Client: The site poses a mixed chemical problem: exposed greasy side chains lie close to both arginines and acids, so a binder has to cover the grease while setting each of its charges against an opposite one. The target is a Peptidase A2 domain-containing protein from Bacillota, possibly one domain of it, and the binder is a nanobody. Every structure and outcome we discuss is a prediction model's reading of the interface, not a laboratory result.

Target sequence: MNIHMEDGLPIVSVSLGYKGRILILNNVLLDTGCSNTIFDTDEVEEVGLIIDRKNGRPTRMYGVGGESELCFEQTIRDLEIDNFLLDSFQLQLGITKETYGFNGILGIDFMIKSGLVIDLKEKTAYRK
Starting binder sequence: EVQLVESGGGLVQAGGSLRLSCVASGIDVEDAMMAWYRQPPGNERDWVATIFEGRTLYADSVKGRFTVSRDNAKNTLYLQMNSLEPEDTATYYCWDYDNDIWGQGTLVTVSS

Predicted complex (target, then binder):
Amino acid sequence: MNIHMEDGLPIVSVSLGYKGRILILNNVLLDTGCSNTIFDTDEVEEVGLIIDRKNGRPTRMYGVGGESELCFEQTIRDLEIDNFLLDSFQLQLGITKETYGFNGILGIDFMIKSGLVIDLKEKTAYRK
Amino acid sequence: EVQLVESGGGLVQAGGSLRLSCVASGIDVEDAMMAWYRQPPGNERDWVATIFEGRTLYADSVKGRFTVSRDNAKNTLYLQMNSLEPEDTATYYCWDYDNDIWGQGTLVTVSS
Repeated sequence: MNIHMEDGLPIVSVSLGYKGRILILNNVLLDTGCSNTIFDTDEVEEVGLIIDRKNGRPTRMYGVGGESELCFEQTIRDLEIDNFLLDSFQLQLGITKETYGFNGILGIDFMIKSGLVIDLKEKTAYRK
Repeated sequence: EVQLVESGGGLVQAGGSLRLSCVASGIDVEDAMMAWYRQPPGNERDWVATIFEGRTLYADSVKGRFTVSRDNAKNTLYLQMNSLEPEDTATYYCWDYDNDIWGQGTLVTVSS
């Protein structure tokens, strides 16, 4: 993926695959300081990523700027992020567009699972 | 001691409206992360909506119909339910995230 620097922050676009649908999600913050990946609920709804009101739970996530953010935590099966299949992934859904102006945040959880390498000089991120 | 007491449930015809109240003691609703849940007859409790610091999340099935709000002076959480459908029939509970405390519930019945 290509990294675009916005106000000193690394911004990417990611492909989300879910239930046979594909969504290109732009304006995603690449954040090694965030332990959990979160997507904006309104932005990912069309690919079928919706809050699971029975099996998930509301929670707080601390993110950019040090403030806590209301989100909803749930386990998602067979989610693809940038063509990397996550057979089981604990995903956060929240209001990141309203709160931070991003459509999502890729956190350390995805980076570790995918083996992501971030090259800030070349402004690229790729899997080994 | 934290206590939550729900009220405002009742029988309403489809298309109607109700406002549920949750009076809190032992916490300040202004600072709390609080949610509404509901338990339909014969089913498990499922999440309806959450409020924290003026931000709200809603279950997809209630978006545009239900609104969570607060009256901090009365230390009360509200659920305004509009355009009610028979599938909204349930016992509604308020919940405080930090203390994991539930109210007793208030029954809403929506007739067709």

Which contacts does the starting binder make?

Consultant: Numbering simply runs along each chain, not by an antibody scheme. In the model, the binder's M33, T50, F52 and L57 cover the target's L70, with M33 and T50 also reaching P58. W47 and W95 touch P58 too. Around them are charge pairs: the binder's D46 with the target's R53, R55 with E69, K63 with D42, and D98 with R60. Y97 hydrogen-bonds to T59. This is the first baseline.

Client: Step one is F52Y, in CDR2. Does it reduce the binder's predicted affinity for the target?

Consultant: No, the prediction leaves it about as it is, and the baseline stays. F52 lies against the target's R60 and L70. Y52 keeps both and adds contact and a hydrogen bond with S68. The ring is retained, which probably explains why so little changes.

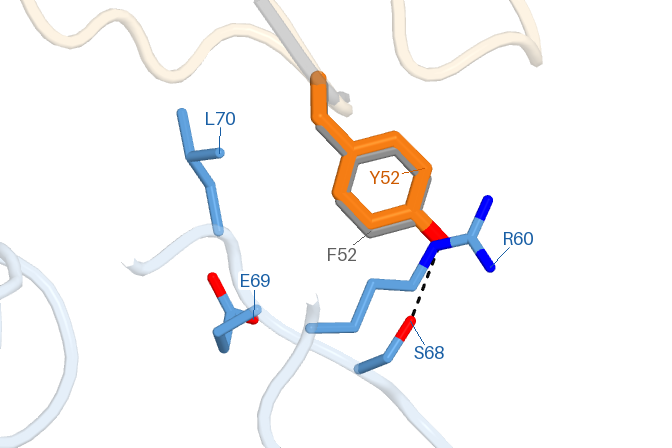
Close-up of F52Y, with the old side chain in gray, the new one in orange and the target's R60, S68, E69 and L70 in blue. These views use one predicted model apiece and draw its polar contacts as dashes; a bond that most other predictions lack is treated as absent in the text.

Client: Step two combines T50M and F52L in CDR2 with D98Q in CDR3. What is your best estimate: does the set strengthen, weaken or preserve binding?

Consultant: It weakens binding by a wide margin, by this estimate, so the baseline stays. T50 touches P58 and L70, F52 touches R60 and L70, and D98 forms a salt bridge with R60. With the set in place, the model finds no reliable placement, so no new contacts can be read. Glutamine has no charge to offer R60, which may contribute, but the three substitutions aren't separated.

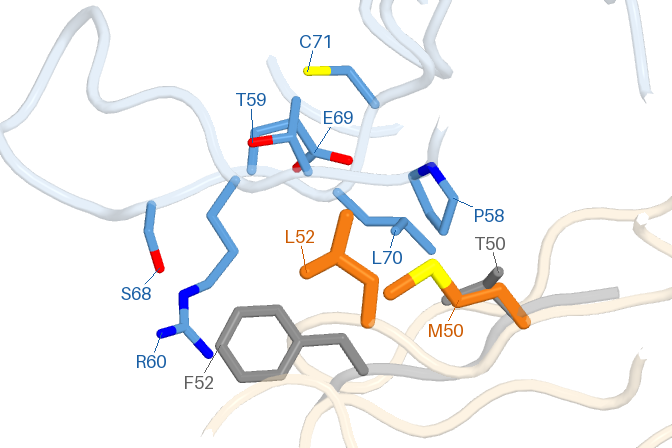
Close-up of T50M and F52L laid onto the earlier design's pose, near the target's P58, R60 and L70.

Client: Step three is M33Y, in CDR1. Is it tolerated without loss of predicted affinity?

Consultant: No, a large loss is predicted, and the baseline stays. M33 lies across P58, T59, R60 and L70. For Y33 the model gives no dependable pose. Since this is a single substitution, the loss belongs to it; a bulky, rigid ring probably fits poorly where a flexible chain sat.

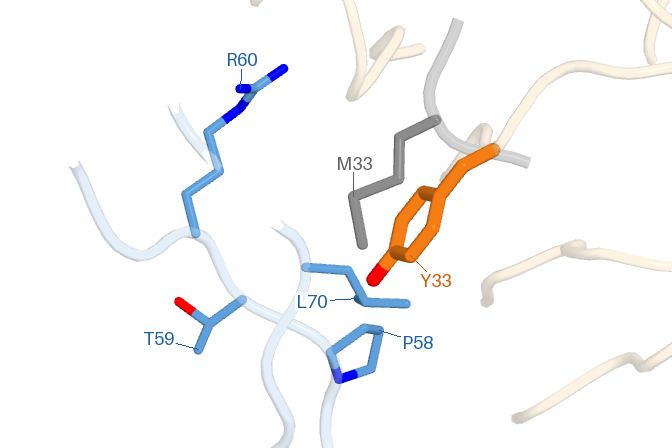
Close-up of M33Y, with the target's P58, T59, R60 and L70.

Client: Step four takes T50S and A59L in CDR2 with W95G in CDR3. Is an increase in affinity expected?

Consultant: No; a decrease is expected, and the baseline stays. S50 keeps L70 but loses P58. L59 gains R53, which A59 hardly meets. G95 has no lasting contact, whereas W95 covers P58. Elsewhere, F52 gains S68 and Y97 gains P58, but W47 loses R53, including a backbone hydrogen bond, and D46 loses K54. Losing the large tryptophan surface is a plausible cause, though the set can't prove it.

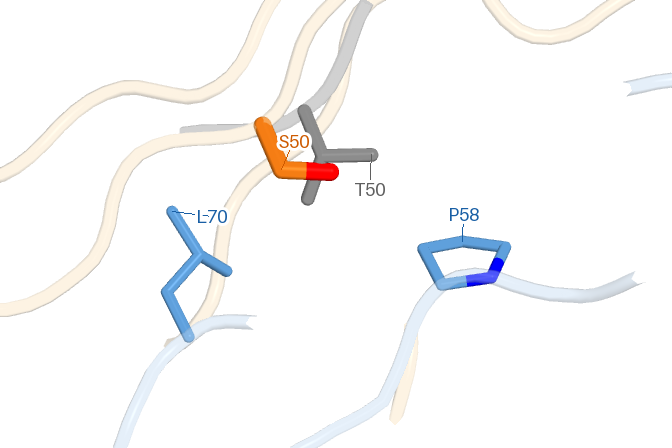
Close-up of T50S, beside the target's P58 and L70.

Client: Step five is R55Q, in CDR2. Does it reduce predicted affinity?

Consultant: No, affinity is predicted to stay about the same, and so does the baseline. R55 has a salt bridge with the target's E69, a hydrogen bond to T99 and contact with I95. Q55 gives those up, but touches L70 and hydrogen-bonds to its backbone. The new contacts may roughly offset the lost ones.

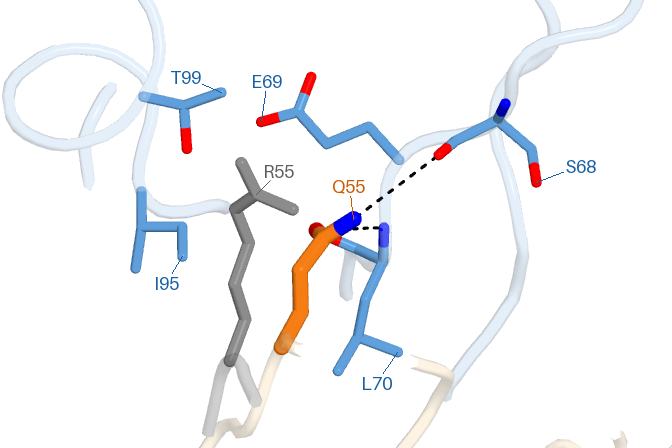
Close-up of R55Q, among the target's E69, L70, I95 and T99.

Client: Step six is D98R, in CDR3. Your best estimate: stronger, weaker or preserved binding?

Consultant: Much weaker, by this estimate, and the baseline is kept. D98 pairs with the target's R60. R98 puts a positive charge where a negative one was, so repulsion from R60 is the likely problem. The model offers no trustworthy pose for it.

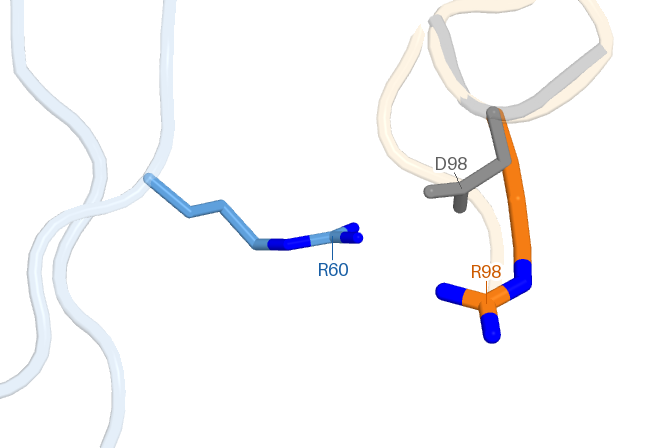
Close-up of D98R laid onto the earlier design's pose, facing the target's R60.

Client: Step seven changes three CDR2 residues: T50F, F52H and L57Y. Is the set tolerated without loss of predicted affinity?

Consultant: No, much affinity is predicted to be lost, and the baseline stays. All three residues touch L70; T50 also meets P58, F52 meets R60, and L57 meets C71. None of the replacements gets a pose worth reading. Changing the size and polarity of three neighbors at once probably disturbs the cover over L70, but no single culprit can be named.

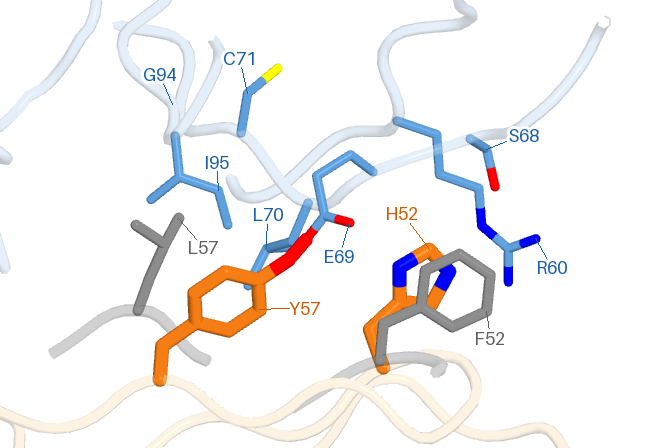
Close-up of F52H and L57Y, around the target's R60, L70 and C71.

Client: Step eight is R55S and L57M in CDR2 with Y97K in CDR3. Is it expected to increase affinity?

Consultant: Yes, an increase is expected, and all three substitutions enter the baseline. S55 swaps R55's links to E69, I95 and T99 for contact with L70. M57 keeps L70 and C71, as L57 did. K97 still touches T59 but loses Y97's hydrogen bond to it and the contact with R60. On paper that is a net loss of contacts, so they don't explain the gain, and credit can't be divided.

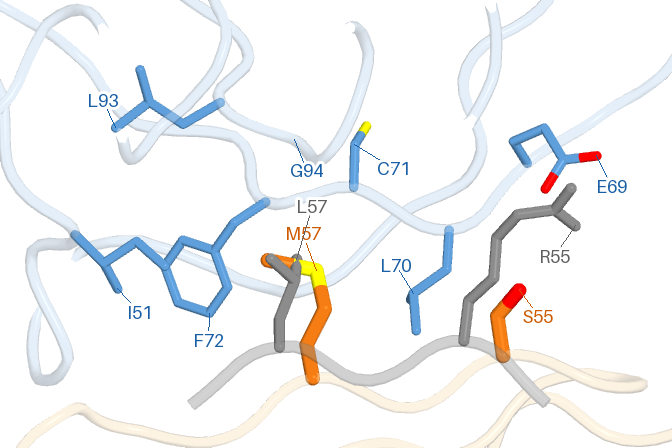
Close-up of R55S and L57M, near the target's E69, L70 and C71.

Client: From that baseline, step nine is A35F in CDR1 with T56L and M57Y in CDR2. Does the set reduce predicted affinity?

Consultant: Yes, it reduces it heavily, and the step-eight baseline stays. A35 has no steady contact with the target, T56 only grazes L70, and M57 covers L70 and C71. The variant has no pose firm enough to interpret. Added bulk at one or more positions may be the trouble, but the set doesn't show where.

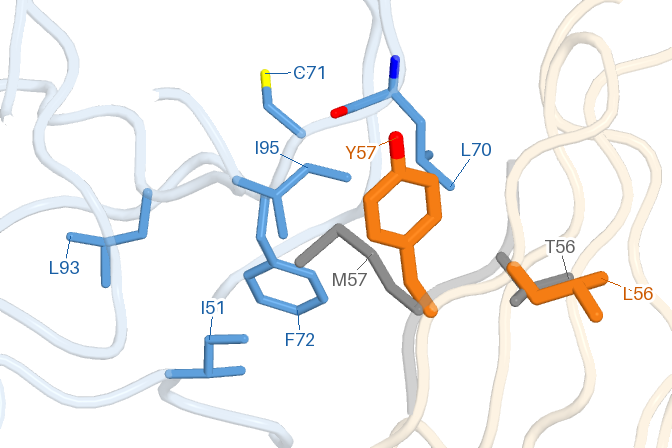
Close-up of T56L and M57Y laid onto the earlier design's pose, near the target's L70 and C71.

Client: Step ten tests T50F, in CDR2, by itself. Does it strengthen, weaken or preserve binding, by your best estimate?

Consultant: It weakens binding greatly, by this estimate, and the baseline stays. T50 is a small residue against P58 and L70, and F50 yields no reliable pose. As the only change, it carries the blame: the space there is probably too tight for a large ring.

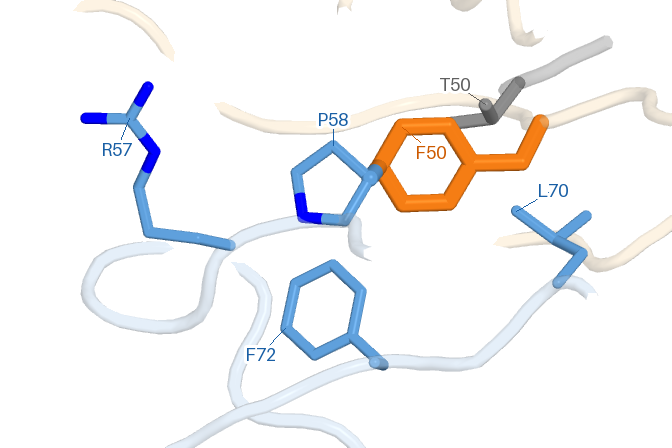
Close-up of T50F, with the target's R57, P58, L70 and F72.

Client: Step eleven is E53K, in CDR2. Is it tolerated without loss of predicted affinity?

Consultant: Yes, and affinity is even predicted to improve, so K53 joins the baseline. E53 has no steady contact. K53's side chain hydrogen-bonds to the backbone of the target's S68, and F52 gains contact with E69. S68 sits between two acids, E67 and E69, so a positive charge probably suits this edge better than a negative one.

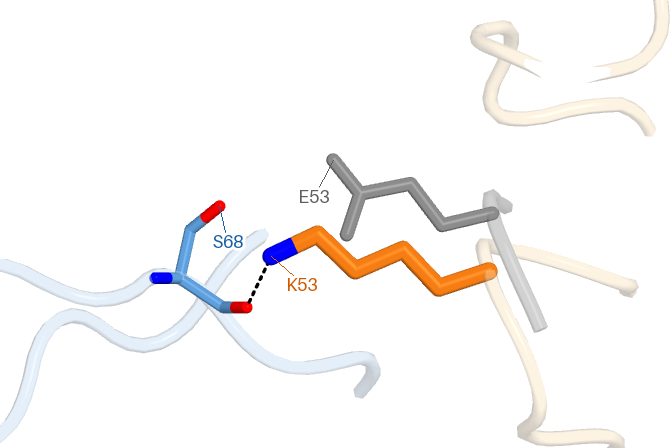
Close-up of E53K, beside the target's S68.

Client: Step twelve is M33L in CDR1 with T50S and G54D in CDR2. Is an increase in affinity expected?

Consultant: Yes, an increase is expected, and all three are carried forward. L33 keeps T59, R60 and L70 but drops P58. S50 keeps both P58 and L70, and position 54 has no steady contact before or after. Elsewhere, W95 loses contact with R57, D100 loses a salt bridge with it, and K97 loses a hydrogen bond to P58's backbone and now sits near R57, like charge to like. The contacts don't account for the gain.

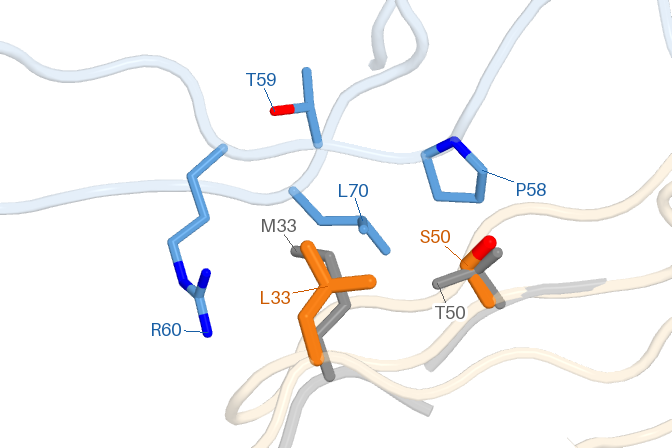
Close-up of M33L and T50S, with the target's P58, T59, R60 and L70.

Client: Step thirteen is T56M, in CDR2. Does it reduce predicted affinity?

Consultant: No, the prediction is about level, and the baseline is unchanged. T56 makes only marginal contact with L70 and I95; M56 makes only marginal contact with L70. With so little at stake here, a small effect is unsurprising.

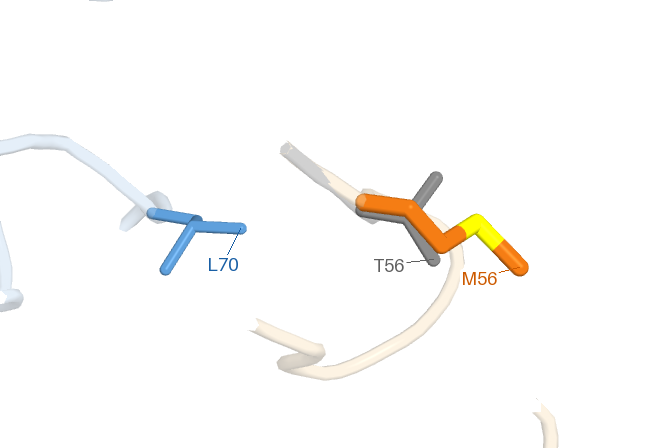
Close-up of T56M, near the target's L70.

Client: Step fourteen is L33Q in CDR1 with S50T and S55P in CDR2. Best estimate: stronger, weaker or preserved?

Consultant: Far weaker, by this estimate, so the baseline stays. L33 covers T59, R60 and L70, S50 touches P58 and L70, and S55 touches L70. The model commits to no pose for the variant. Polar glutamine in place of greasy leucine is one plausible cause, but the set leaves it unproven.

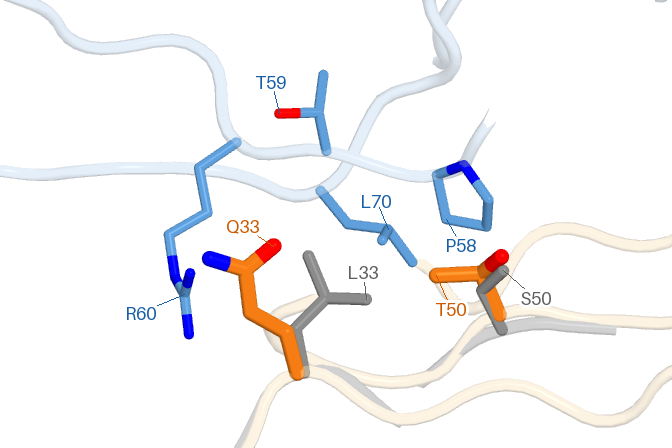
Close-up of L33Q and S50T laid onto the earlier design's pose, near the target's P58, T59, R60 and L70.

Client: Step fifteen is L33D in CDR1, F52I in CDR2 and D98L in CDR3. Is it tolerated without loss of predicted affinity?

Consultant: No, a large loss is predicted, and the baseline stays. Besides L33's contacts, F52 now spans R60, S68, E69 and L70, and D98 holds its salt bridge with R60. No believable pose replaces them. Leucine can't pair with R60's charge, which probably hurts, though the other two changes may matter as much.

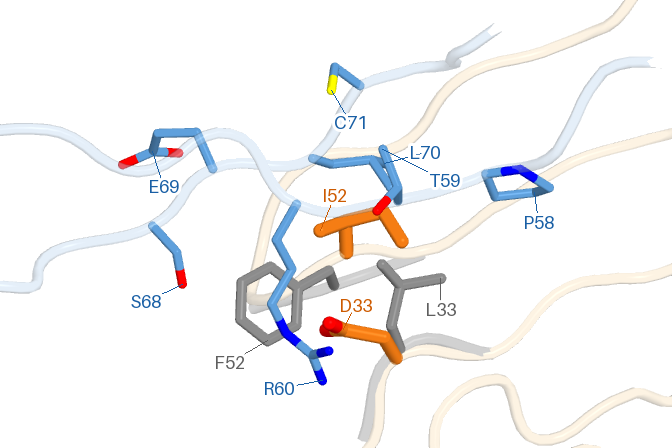
Close-up of L33D and F52I laid onto the earlier design's pose, around the target's T59, R60, S68, E69 and L70.

Client: Step sixteen is L33K in CDR1, M57Q in CDR2 and K97Y in CDR3. Is it expected to increase affinity?

Consultant: No; a sharp decrease is expected, and the baseline stays. L33 lies against T59, R60 and L70, M57 against L70, C71 and G94, and K97 against T59, close to R57. The variant's pose is too uncertain to read. K33 would bring a positive charge toward R60, a plausible fault, but the substitutions aren't tested apart.

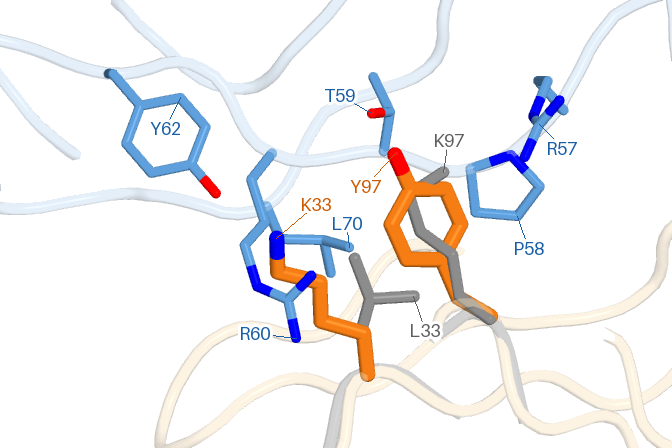
Close-up of L33K and K97Y laid onto the earlier design's pose, near the target's R57, T59, R60 and L70.

Client: Step seventeen is S50D, in CDR2. Does it reduce predicted affinity?

Consultant: Yes, it reduces it severely, and the baseline stays. S50 is small and uncharged against P58 and L70. D50 gets no dependable pose, and the loss is its alone. A negative charge probably sits badly against those two greasy residues.

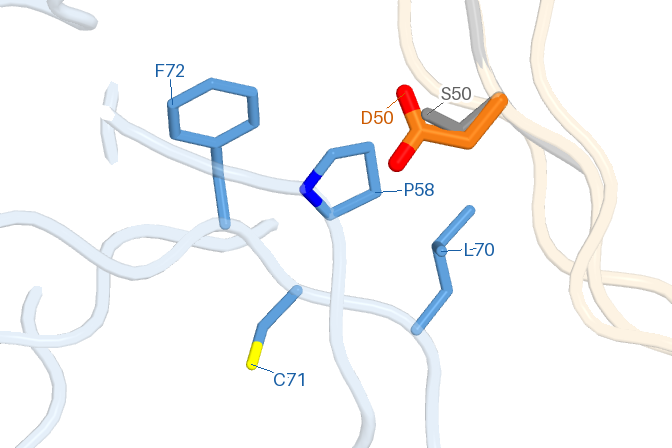
Close-up of S50D laid onto the earlier design's pose, with the target's P58, L70, C71 and F72.

Client: Step eighteen is K53Q, S55R and M57L, all in CDR2. Does it strengthen, weaken or preserve binding, by your best estimate?

Consultant: It weakens binding, by this estimate, though less drastically than the sets that lose their pose. K53 has salt bridges with E67 and E69 and a hydrogen bond to S68's backbone; Q53 merely brushes S68. R55 regains a salt bridge with E69 and keeps L70. L57 trades G94 for I51, and F52 loses E69. Losing lysine's charge beside two acids is the likeliest reason, but the set doesn't isolate it.

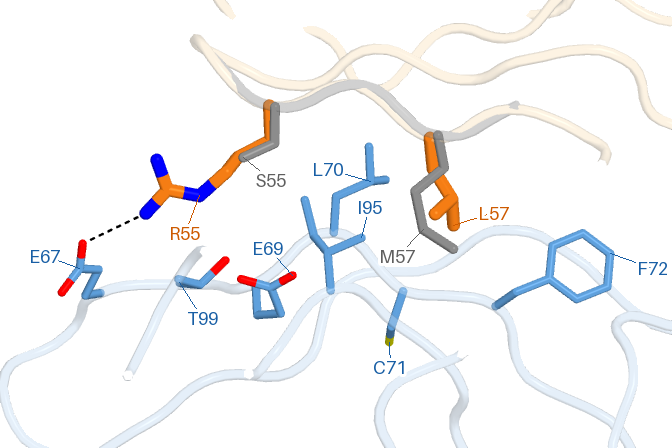
Close-up of S55R and M57L, among the target's E69, L70 and C71.

Client: So which design is best overall?

Consultant: The baseline from step twelve, which is predicted to bind far better than the start. It carries M33L, T50S, E53K, G54D, R55S, L57M and Y97K.

Final binder sequence: EVQLVESGGGLVQAGGSLRLSCVASGIDVEDALMAWYRQPPGNERDWVASIFKDSTMYADSVKGRFTVSRDNAKNTLYLQMNSLEPEDTATYYCWDKDNDIWGQGTLVTVSS

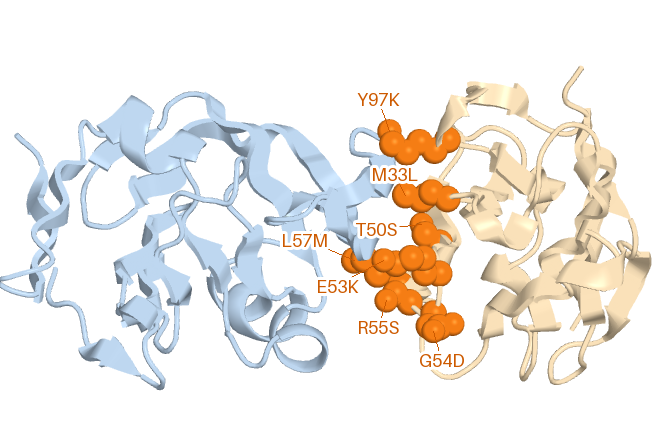
The whole final complex, with the target in pale blue, the binder in pale orange and the side chains that differ from the start as orange spheres.

Client: What does this target want from a binder?

Consultant: The predictions favor a snug, greasy cover over L70 and P58, with matched charges around it. At position 33, they favor a flexible hydrophobic chain, methionine or leucine; tyrosine fails alone, while polar and charged choices fail only in sets. Position 50 wants something small and uncharged, serine or threonine, since phenylalanine and aspartate each fail alone. Position 52 suits an aromatic ring, phenylalanine or tyrosine; leucine, histidine and isoleucine appear only in losing sets. Position 57 accepts leucine or methionine, with tyrosine and glutamine doubtful for the same reason.

For charge, keep D98 opposite R60 and avoid arginine there. Put lysine at 53, near E67 and E69. The salt bridge from R55 to E69 looks dispensable, since glutamine does as well and serine sits in the best design. Lysine at 97 belongs to a winning set, but its own share is unknown. W95 is worth keeping against P58, though its removal is tested only in company. Position 56 matters little when methionine replaces threonine.